Maturing a nanobody against a DUF4258 domain protein

A phenylalanine on the face of a helix gives this target its most distinctive foothold: a flat, greasy ring with two glutamates close by. Around it lie an exposed strand edge lined with valines, a lysine near the chain's start, and another glutamate just past the helix. A good binder has to satisfy both the grease and the charge. The target is a DUF4258 domain-containing protein from Haliscomenobacter sp., and the binder is a nanobody, a single antibody domain. Structures and binding outcomes alike are computed from models of the two proteins together; none is measured.

Target sequence: MPKVVISGHAREQMEERGITEEIVFSIIENPQQTIAQGENKLIYQSIWYFEDEGKDFLVRVFVNIVKIPNLVITVYLTSKVEKYWRNEN

Starting binder sequence: QVQLVESGGGLVQPGGSLRLSCAASGFAFSSHIMSWVRQAPGEGFEWVSSISQDGTTDDGDSAKGRFTTSRDDAKNTLYLQMSNLQPEDTGVYYCATEKQFGFIYFIDSWGQGTQVTVSS

The predicted pose of the binder on its target:
Amino acid sequence: MPKVVISGHAREQMEERGITEEIVFSIIENPQQTIAQGENKLIYQSIWYFEDEGKDFLVRVFVNIVKIPNLVITVYLTSKVEKYWRNEN
Amino acid sequence: QVQLVESGGGLVQPGGSLRLSCAASGFAFSSHIMSWVRQAPGEGFEWVSSISQDGTTDDGDSAKGRFTTSRDDAKNTLYLQMSNLQPEDTGVYYCATEKQFGFIYFIDSWGQGTQVTVSS
């Protein structure tokens, strides 16, 4: 896994939702699920416990993988895990 | 407080050479991995090269064999020597810091860039 850059938009979303760089980096490095979105994008996603909210959320990190560095386009936080979780057994 | 100021860009003919510099301040330059990243008009970023704290370089595909990255920790300066430039090398060249997290490297702080134009 080579180089990654976080877009200005993604950083704004992270600030609004209390998502740290460390959370985003951890998810990209070791995602619970990776979902292809066409040929050019991946969604790295993991269930993450947010202590100040007292509950789990699904954190979805949208990445354009066409070039190096890969670009984090946006980050999405949701309590609706079932809606986005993939069962691929 | 991190400040990165690129210079040395300009207009050059195909086959020509340029040397870019990046003056760094506001952080411990010698303890950071540094990189060059470029962006052609209307395109995404392309990683050019990185240089670690000990001077070890890692080159992107576009840079191999043509570009040499070096650092002078005494002067807090990063360099990119470019040779055999082609129109495809046209773009804005950015100096950046990298942050290592596990086996991933994140491009962290950026300069404002310097324009390189290779015209036929």

Residues are numbered sequentially along each chain. The phenylalanine is the target's Phe25, near Glu21 and Glu22; the strand carries Lys3, Val4 and Val5; the later glutamate is Glu29. Most of the binder's contacts come from its long CDR3 loop, with help from CDR2 and the framework. In each round, mutations are made to the template, the best design so far, and the result is compared with it.

Round 1. F106L + I107W changes two neighbours in CDR3. The pair is predicted to be strongly harmful, so the template stays. In the template, Phe106 lies against the target's Val4, Phe25 and Ile28, while Ile107 touches Val5 and Pro69 and pairs backbone to backbone with Val4. The model finds no reliable placement for the mutant, so its new contacts are unknown. One possible reason is that bulky Trp107 fits poorly where isoleucine sat, but the two mutations are not separated.

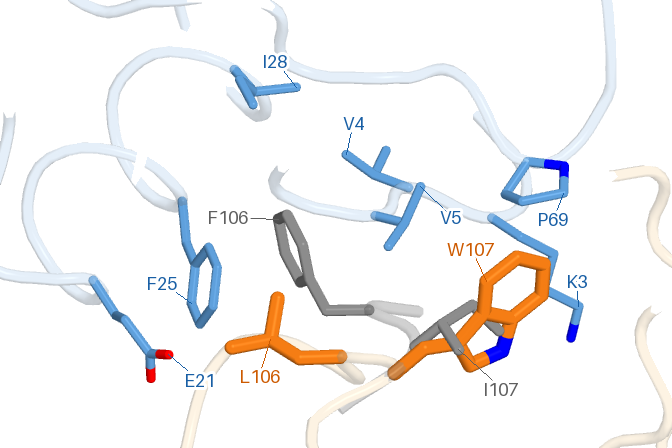
F106L and I107W laid onto the earlier design's pose, with the old side chains gray, the new ones orange, and target residues including Val4, Phe25 and Pro69 blue. Dashes in these pictures mark polar contacts in a single prediction; the text counts only contacts that most of the models share.

Round 2. E98D + F101T shortens an acid and replaces an aromatic ring, both in CDR3. Predicted binding is far weaker, and the template is kept. Glu98 forms a salt bridge with the target's Lys3, and Phe101 covers Glu22, Phe25 and Ser26. Again the modelled complex does not settle into a dependable pose. Threonine offers much less greasy surface to Phe25 than phenylalanine does, which may contribute.

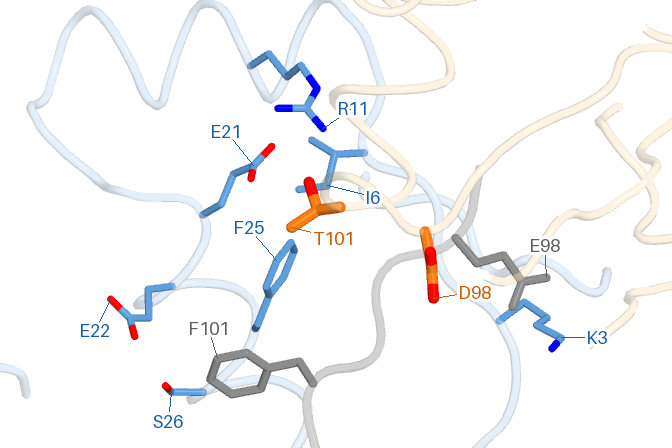
E98D and F101T laid onto the earlier design's pose, near target residues Lys3, Glu22 and Phe25.

Round 3. E98D + F103W keeps the shortened acid and enlarges a different CDR3 aromatic. Computed binding goes down sharply, and the template does not change. Phe103 rests on the target's Glu29 and also hydrogen-bonds to it through its own backbone. No trustworthy pose emerges for the mutant. The shorter Asp98 may reach Lys3 less well, a reading that fits both rounds containing it, though each had a second mutation.

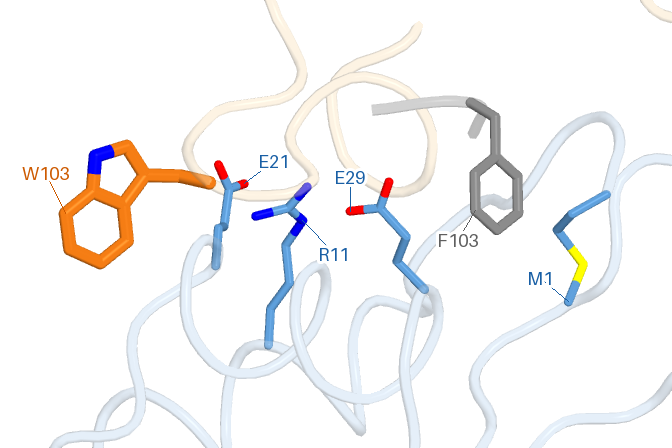
F103W laid onto the earlier design's pose, near target residues Met1, Glu21 and Glu29.

Round 4. F101W + F103T puts a larger aromatic at one CDR3 position and a small polar residue at another. The pair is predicted to boost binding, and it becomes the new template. Trp101 still covers the target's Glu22 and Phe25, and now reaches Glu29 instead of Ser26. Thr103 gives up the phenyl ring's contact with Glu29 but keeps the backbone hydrogen bond. Since that bond does not depend on the side chain, a large ring at 103 may be dispensable.

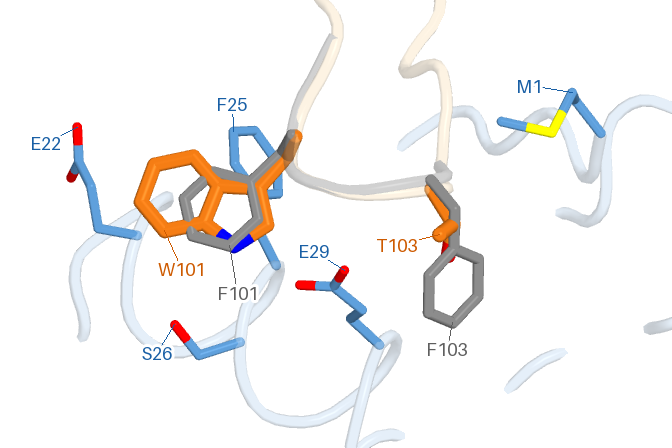
F101W and F103T beside target residues Glu22, Phe25 and Glu29.

Round 5. W101Y + I104Y places two tyrosines in CDR3. Together they are predicted to be harmless, neither helping nor hurting, and the template stays as it was. Tyr101 keeps Phe25 and Glu29 but trades Glu22 for Ser26. Tyr104 touches the same target residues as Ile104 did: Pro2, Val4, Ile28 and Glu29. Thr103 also gains a hydrogen bond to Glu29. With contacts so similar, an even result is unsurprising.

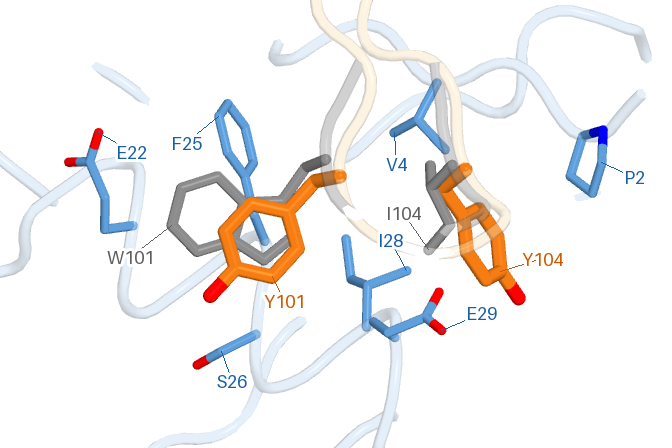
W101Y and I104Y beside target residues Val4, Phe25, Ile28 and Glu29.

Round 6. G102R + I104S adds a long charged side chain to CDR3 and trims a greasy one. Predicted binding is weaker, and the mutations are not carried forward. Arg102 now lies against the target's Glu29, which Gly102 only grazed. Ser104, however, loses Pro2, Val4 and Ile28, and hydrogen bonds from Ser50 to Lys3 and from Tyr105 to Pro2 disappear. The likeliest cost is the lost greasy contact at 104, since serine is small and polar.

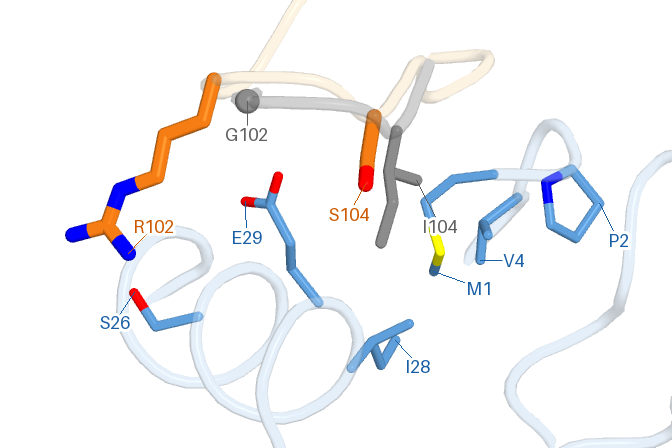
G102R and I104S beside target residues Pro2, Val4, Ile28 and Glu29.

Round 7. D58E + D108T lengthens an acid in CDR2 and removes one at the end of CDR3. The pair is predicted to be helpful, and it joins the template. Asp58 had no steady contact, whereas Glu58 forms a salt bridge with the target's Lys3. Asp108 sat near Glu21, negative beside negative; Thr108 is neutral and grazes Arg11. The salt bridge between Lys99 and Glu21 is lost, yet better-matched charges overall may explain the gain.

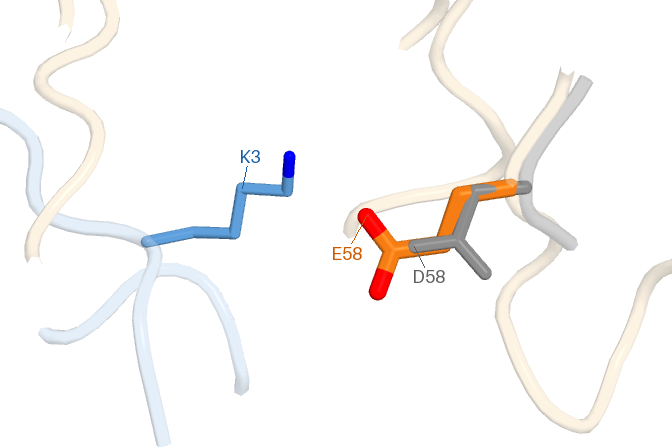
D58E beside target residue Lys3.

Round 8. I104Y + F106L returns to two CDR3 mutations already seen with other partners. Computed binding goes up, and the pair enters the template. Tyr104 now touches Pro2 and Phe25 as well as Val4, Ile28 and Glu29. Leu106 gives up Val4 and Ile28 but gains Val5, Ile6 and Glu21 while holding Phe25. Lys99 regains its salt bridge with Glu21, and Trp101 hydrogen-bonds to the same glutamate. The wider greasy contact probably helps, but the share of each mutation is unknown.

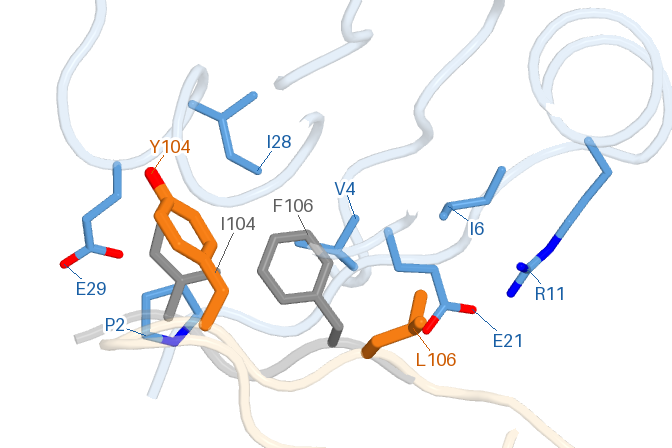
I104Y and F106L beside target residues Pro2, Val4, Ile6, Glu21 and Ile28.

Round 9. W101Y + Y105Q exchanges one CDR3 aromatic for a smaller one and another for a polar chain. Predicted binding is stronger, and the result is the new template. Tyr101 keeps everything Trp101 had: the hydrogen bond to Glu21 and the contacts with Glu21, Glu22 and Phe25. Gln105 still touches Met1 and keeps its backbone pairing with Pro2 and Val4. Only Glu98's packing against Lys3 is lost, so the contacts do not explain the improvement.

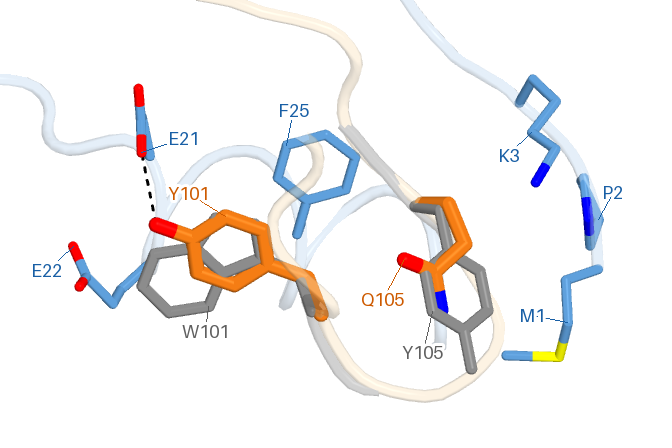
W101Y and Y105Q beside target residues Met1, Pro2, Glu21 and Phe25.

Round 10. G102L + L106S adds a greasy side chain at one CDR3 position and removes one at another. The pair is predicted to diminish binding severely, and the template holds. Gly102 only brushes Met1 and Glu29, while Leu106 is buried against Val5, Ile6, Glu21 and Phe25. The model no longer places the binder with confidence. Small, polar Ser106 is a poor match for that greasy pocket, which may be the reason.

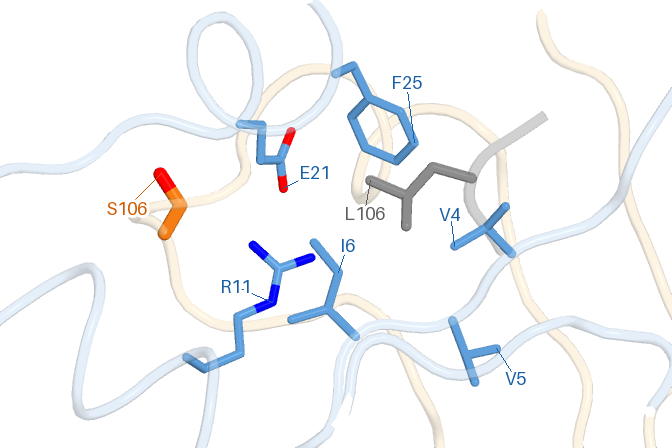
L106S laid onto the earlier design's pose, near target residues Val5, Ile6, Glu21 and Phe25.

Round 11. Y101L + Y104R removes two CDR3 tyrosines, one for a greasy residue and one for a charged one. This is predicted to be harmful, and the template remains. Leu101 keeps its packing but loses the hydrogen bond to Glu21. Arg104 gains a salt bridge with Glu29 but loses Ile28. New contacts also appear elsewhere, including a salt bridge from Lys99 to Glu22. The added charge pairs apparently do not repay what the tyrosines supplied.

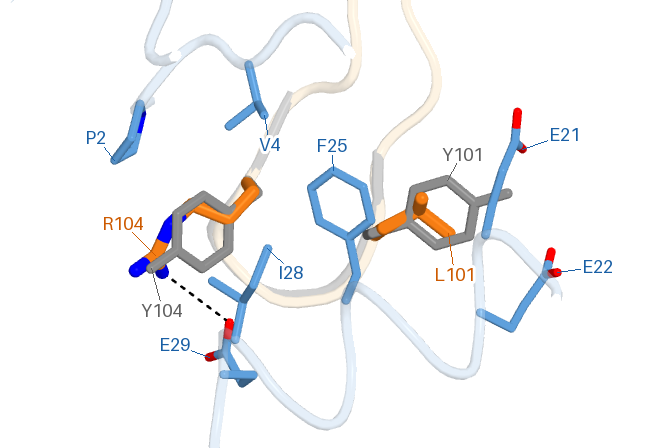
Y101L and Y104R beside target residues Glu21, Phe25, Ile28 and Glu29.

Round 12. T103F + Y104I brings back the starting residues at two CDR3 positions. Predicted binding is weaker, so neither mutation is kept. Phe103 retains its backbone hydrogen bond and its packing on Glu29, but not the side-chain hydrogen bond Thr103 made there. Ile104 loses Pro2 and keeps the rest. The missing polar contact with Glu29 is a plausible cause, since phenylalanine's side chain cannot hydrogen-bond in that way.

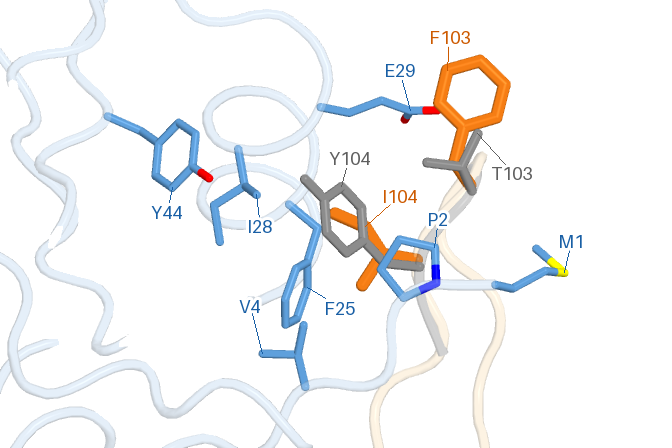
T103F and Y104I beside target residues Pro2, Val4, Phe25 and Glu29.

Round 13. Q100L + L106V makes one CDR3 residue greasy and shortens another. Computed binding goes down by a wide margin, leaving the template in place. Leu100 still touches Met1, as Gln100 did. Val106 keeps only Phe25, losing Val5, Ile6 and Glu21. The Lys99 to Glu21 salt bridge also goes, though Gln105 gains a hydrogen bond to Lys3. Valine is smaller than leucine and may simply fill the pocket less well.

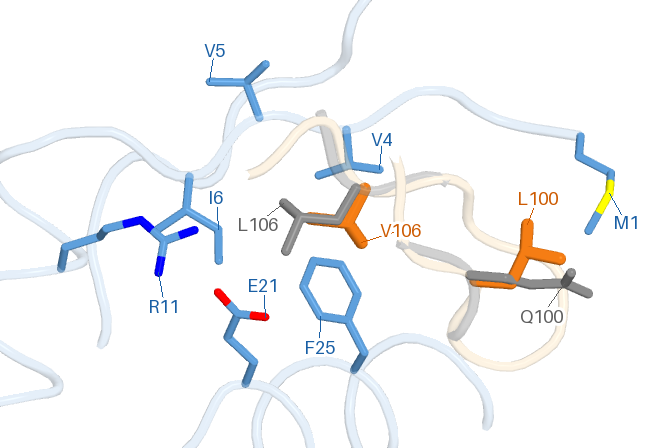
Q100L and L106V beside target residues Met1, Val5, Ile6, Glu21 and Phe25.

Round 14. E98W + I107D replaces an acid with an aromatic and a greasy residue with an acid, both in CDR3. The pair is predicted to be very harmful, and the template stands. Glu98 provides a salt bridge to Lys3; Ile107 packs on Lys3 and Val5 and pairs with Val4's backbone. No dependable pose is found for the mutant. Losing the negative charge opposite Lys3 is one likely problem, and an acid beside Val5 may be another.

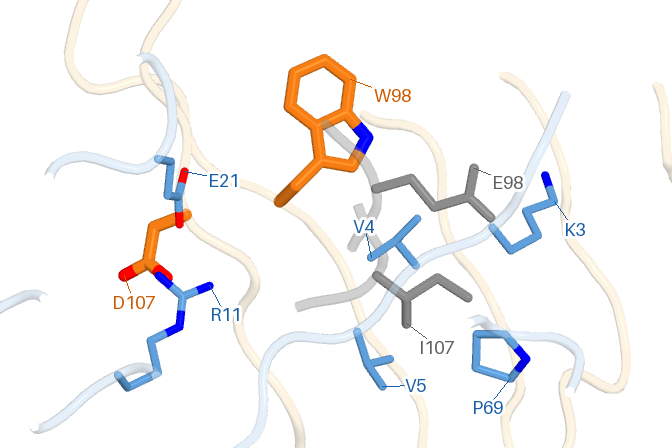
E98W and I107D laid onto the earlier design's pose, near target residues Lys3, Val4 and Val5.

Round 15. S50N + I107A alters a polar CDR2 residue and trims the same CDR3 isoleucine. Predicted binding is much weaker, and the template is unchanged. Ser50 hydrogen-bonds to Lys3, while Ile107 has the contacts described in the previous round. The mutant complex again lacks a credible pose. Alanine covers less greasy surface than isoleucine, which could matter here, but the effect of Asn50 cannot be separated.

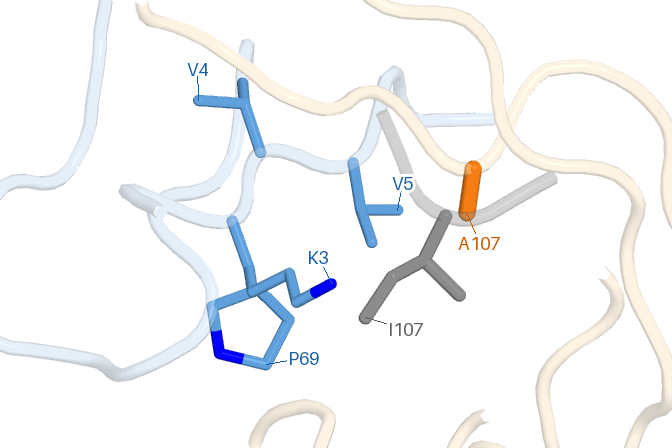
I107A beside target residues Lys3, Val4, Val5 and Pro69.

Round 16. T103F + T108E puts an aromatic and an acid into CDR3. The pair is predicted to diminish binding, and the template is retained. Phe103 moves onto Pro2 and keeps its backbone hydrogen bond to Glu29, but loses the side-chain one. Glu108 gives up Thr108's hydrogen bond to Arg11 and sits near Glu21. Leu106 also loses Val5 and Glu21. Repulsion between the two acids is a reasonable suspect.

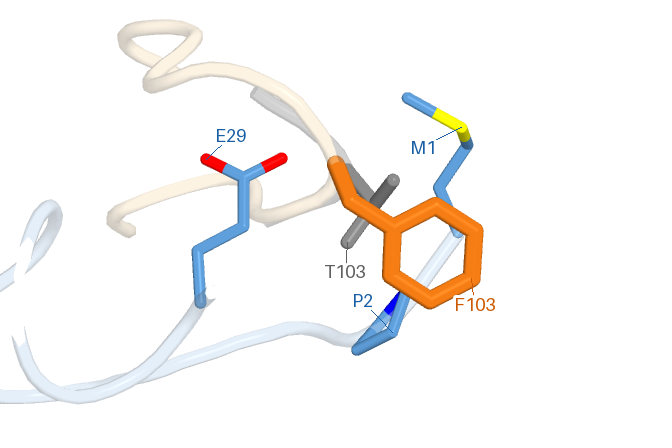
T103F beside target residues Met1, Pro2 and Glu29.

The best design overall is the template from round 9. It differs from the start by D58E, F101Y, F103T, I104Y, Y105Q, F106L and D108T, and its computed binding is far stronger.

Final binder sequence: QVQLVESGGGLVQPGGSLRLSCAASGFAFSSHIMSWVRQAPGEGFEWVSSISQDGTTEDGDSAKGRFTTSRDDAKNTLYLQMSNLQPEDTGVYYCATEKQYGTYQLITSWGQGTQVTVSS

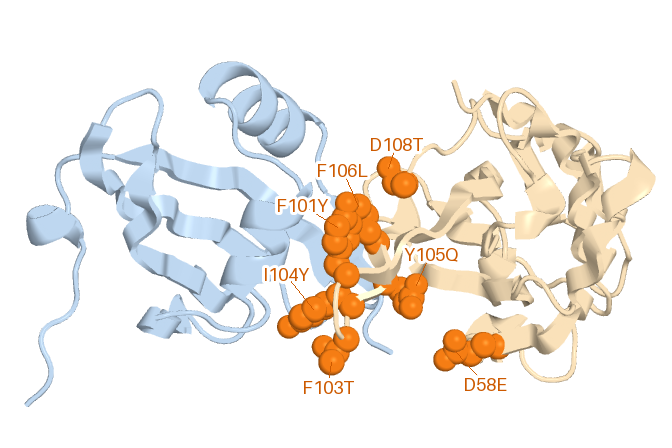
The whole final complex, with the target pale blue, the binder pale orange, and the side chains that differ from the start shown as orange spheres.

What does this target want from a binder? The predictions favor negative charge facing Lys3, supplied by Glu98 and Glu58; every replacement of Glu98 came in a strongly harmful pair. They favor a greasy core against the strand and Phe25. Ile107 looks hard to replace, since tryptophan, aspartate and alanine all appeared in strongly harmful pairs, and Leu106 seems better than serine or valine. Tyrosine suits 101, where it meets both Phe25 and Glu21, and 104, where it spans Pro2 to Glu29. At 103, threonine satisfies Glu29 better than a large aromatic appears to. At 108, a neutral residue is preferable to an acid near Glu21, and Gly102 is best left alone, as both substitutions there came in losing pairs. Because mutations always came two at a time, these are well-founded leanings, not isolated effects. Framework residues Phe45, Trp47 and Trp110 also touch the target, but they were never varied.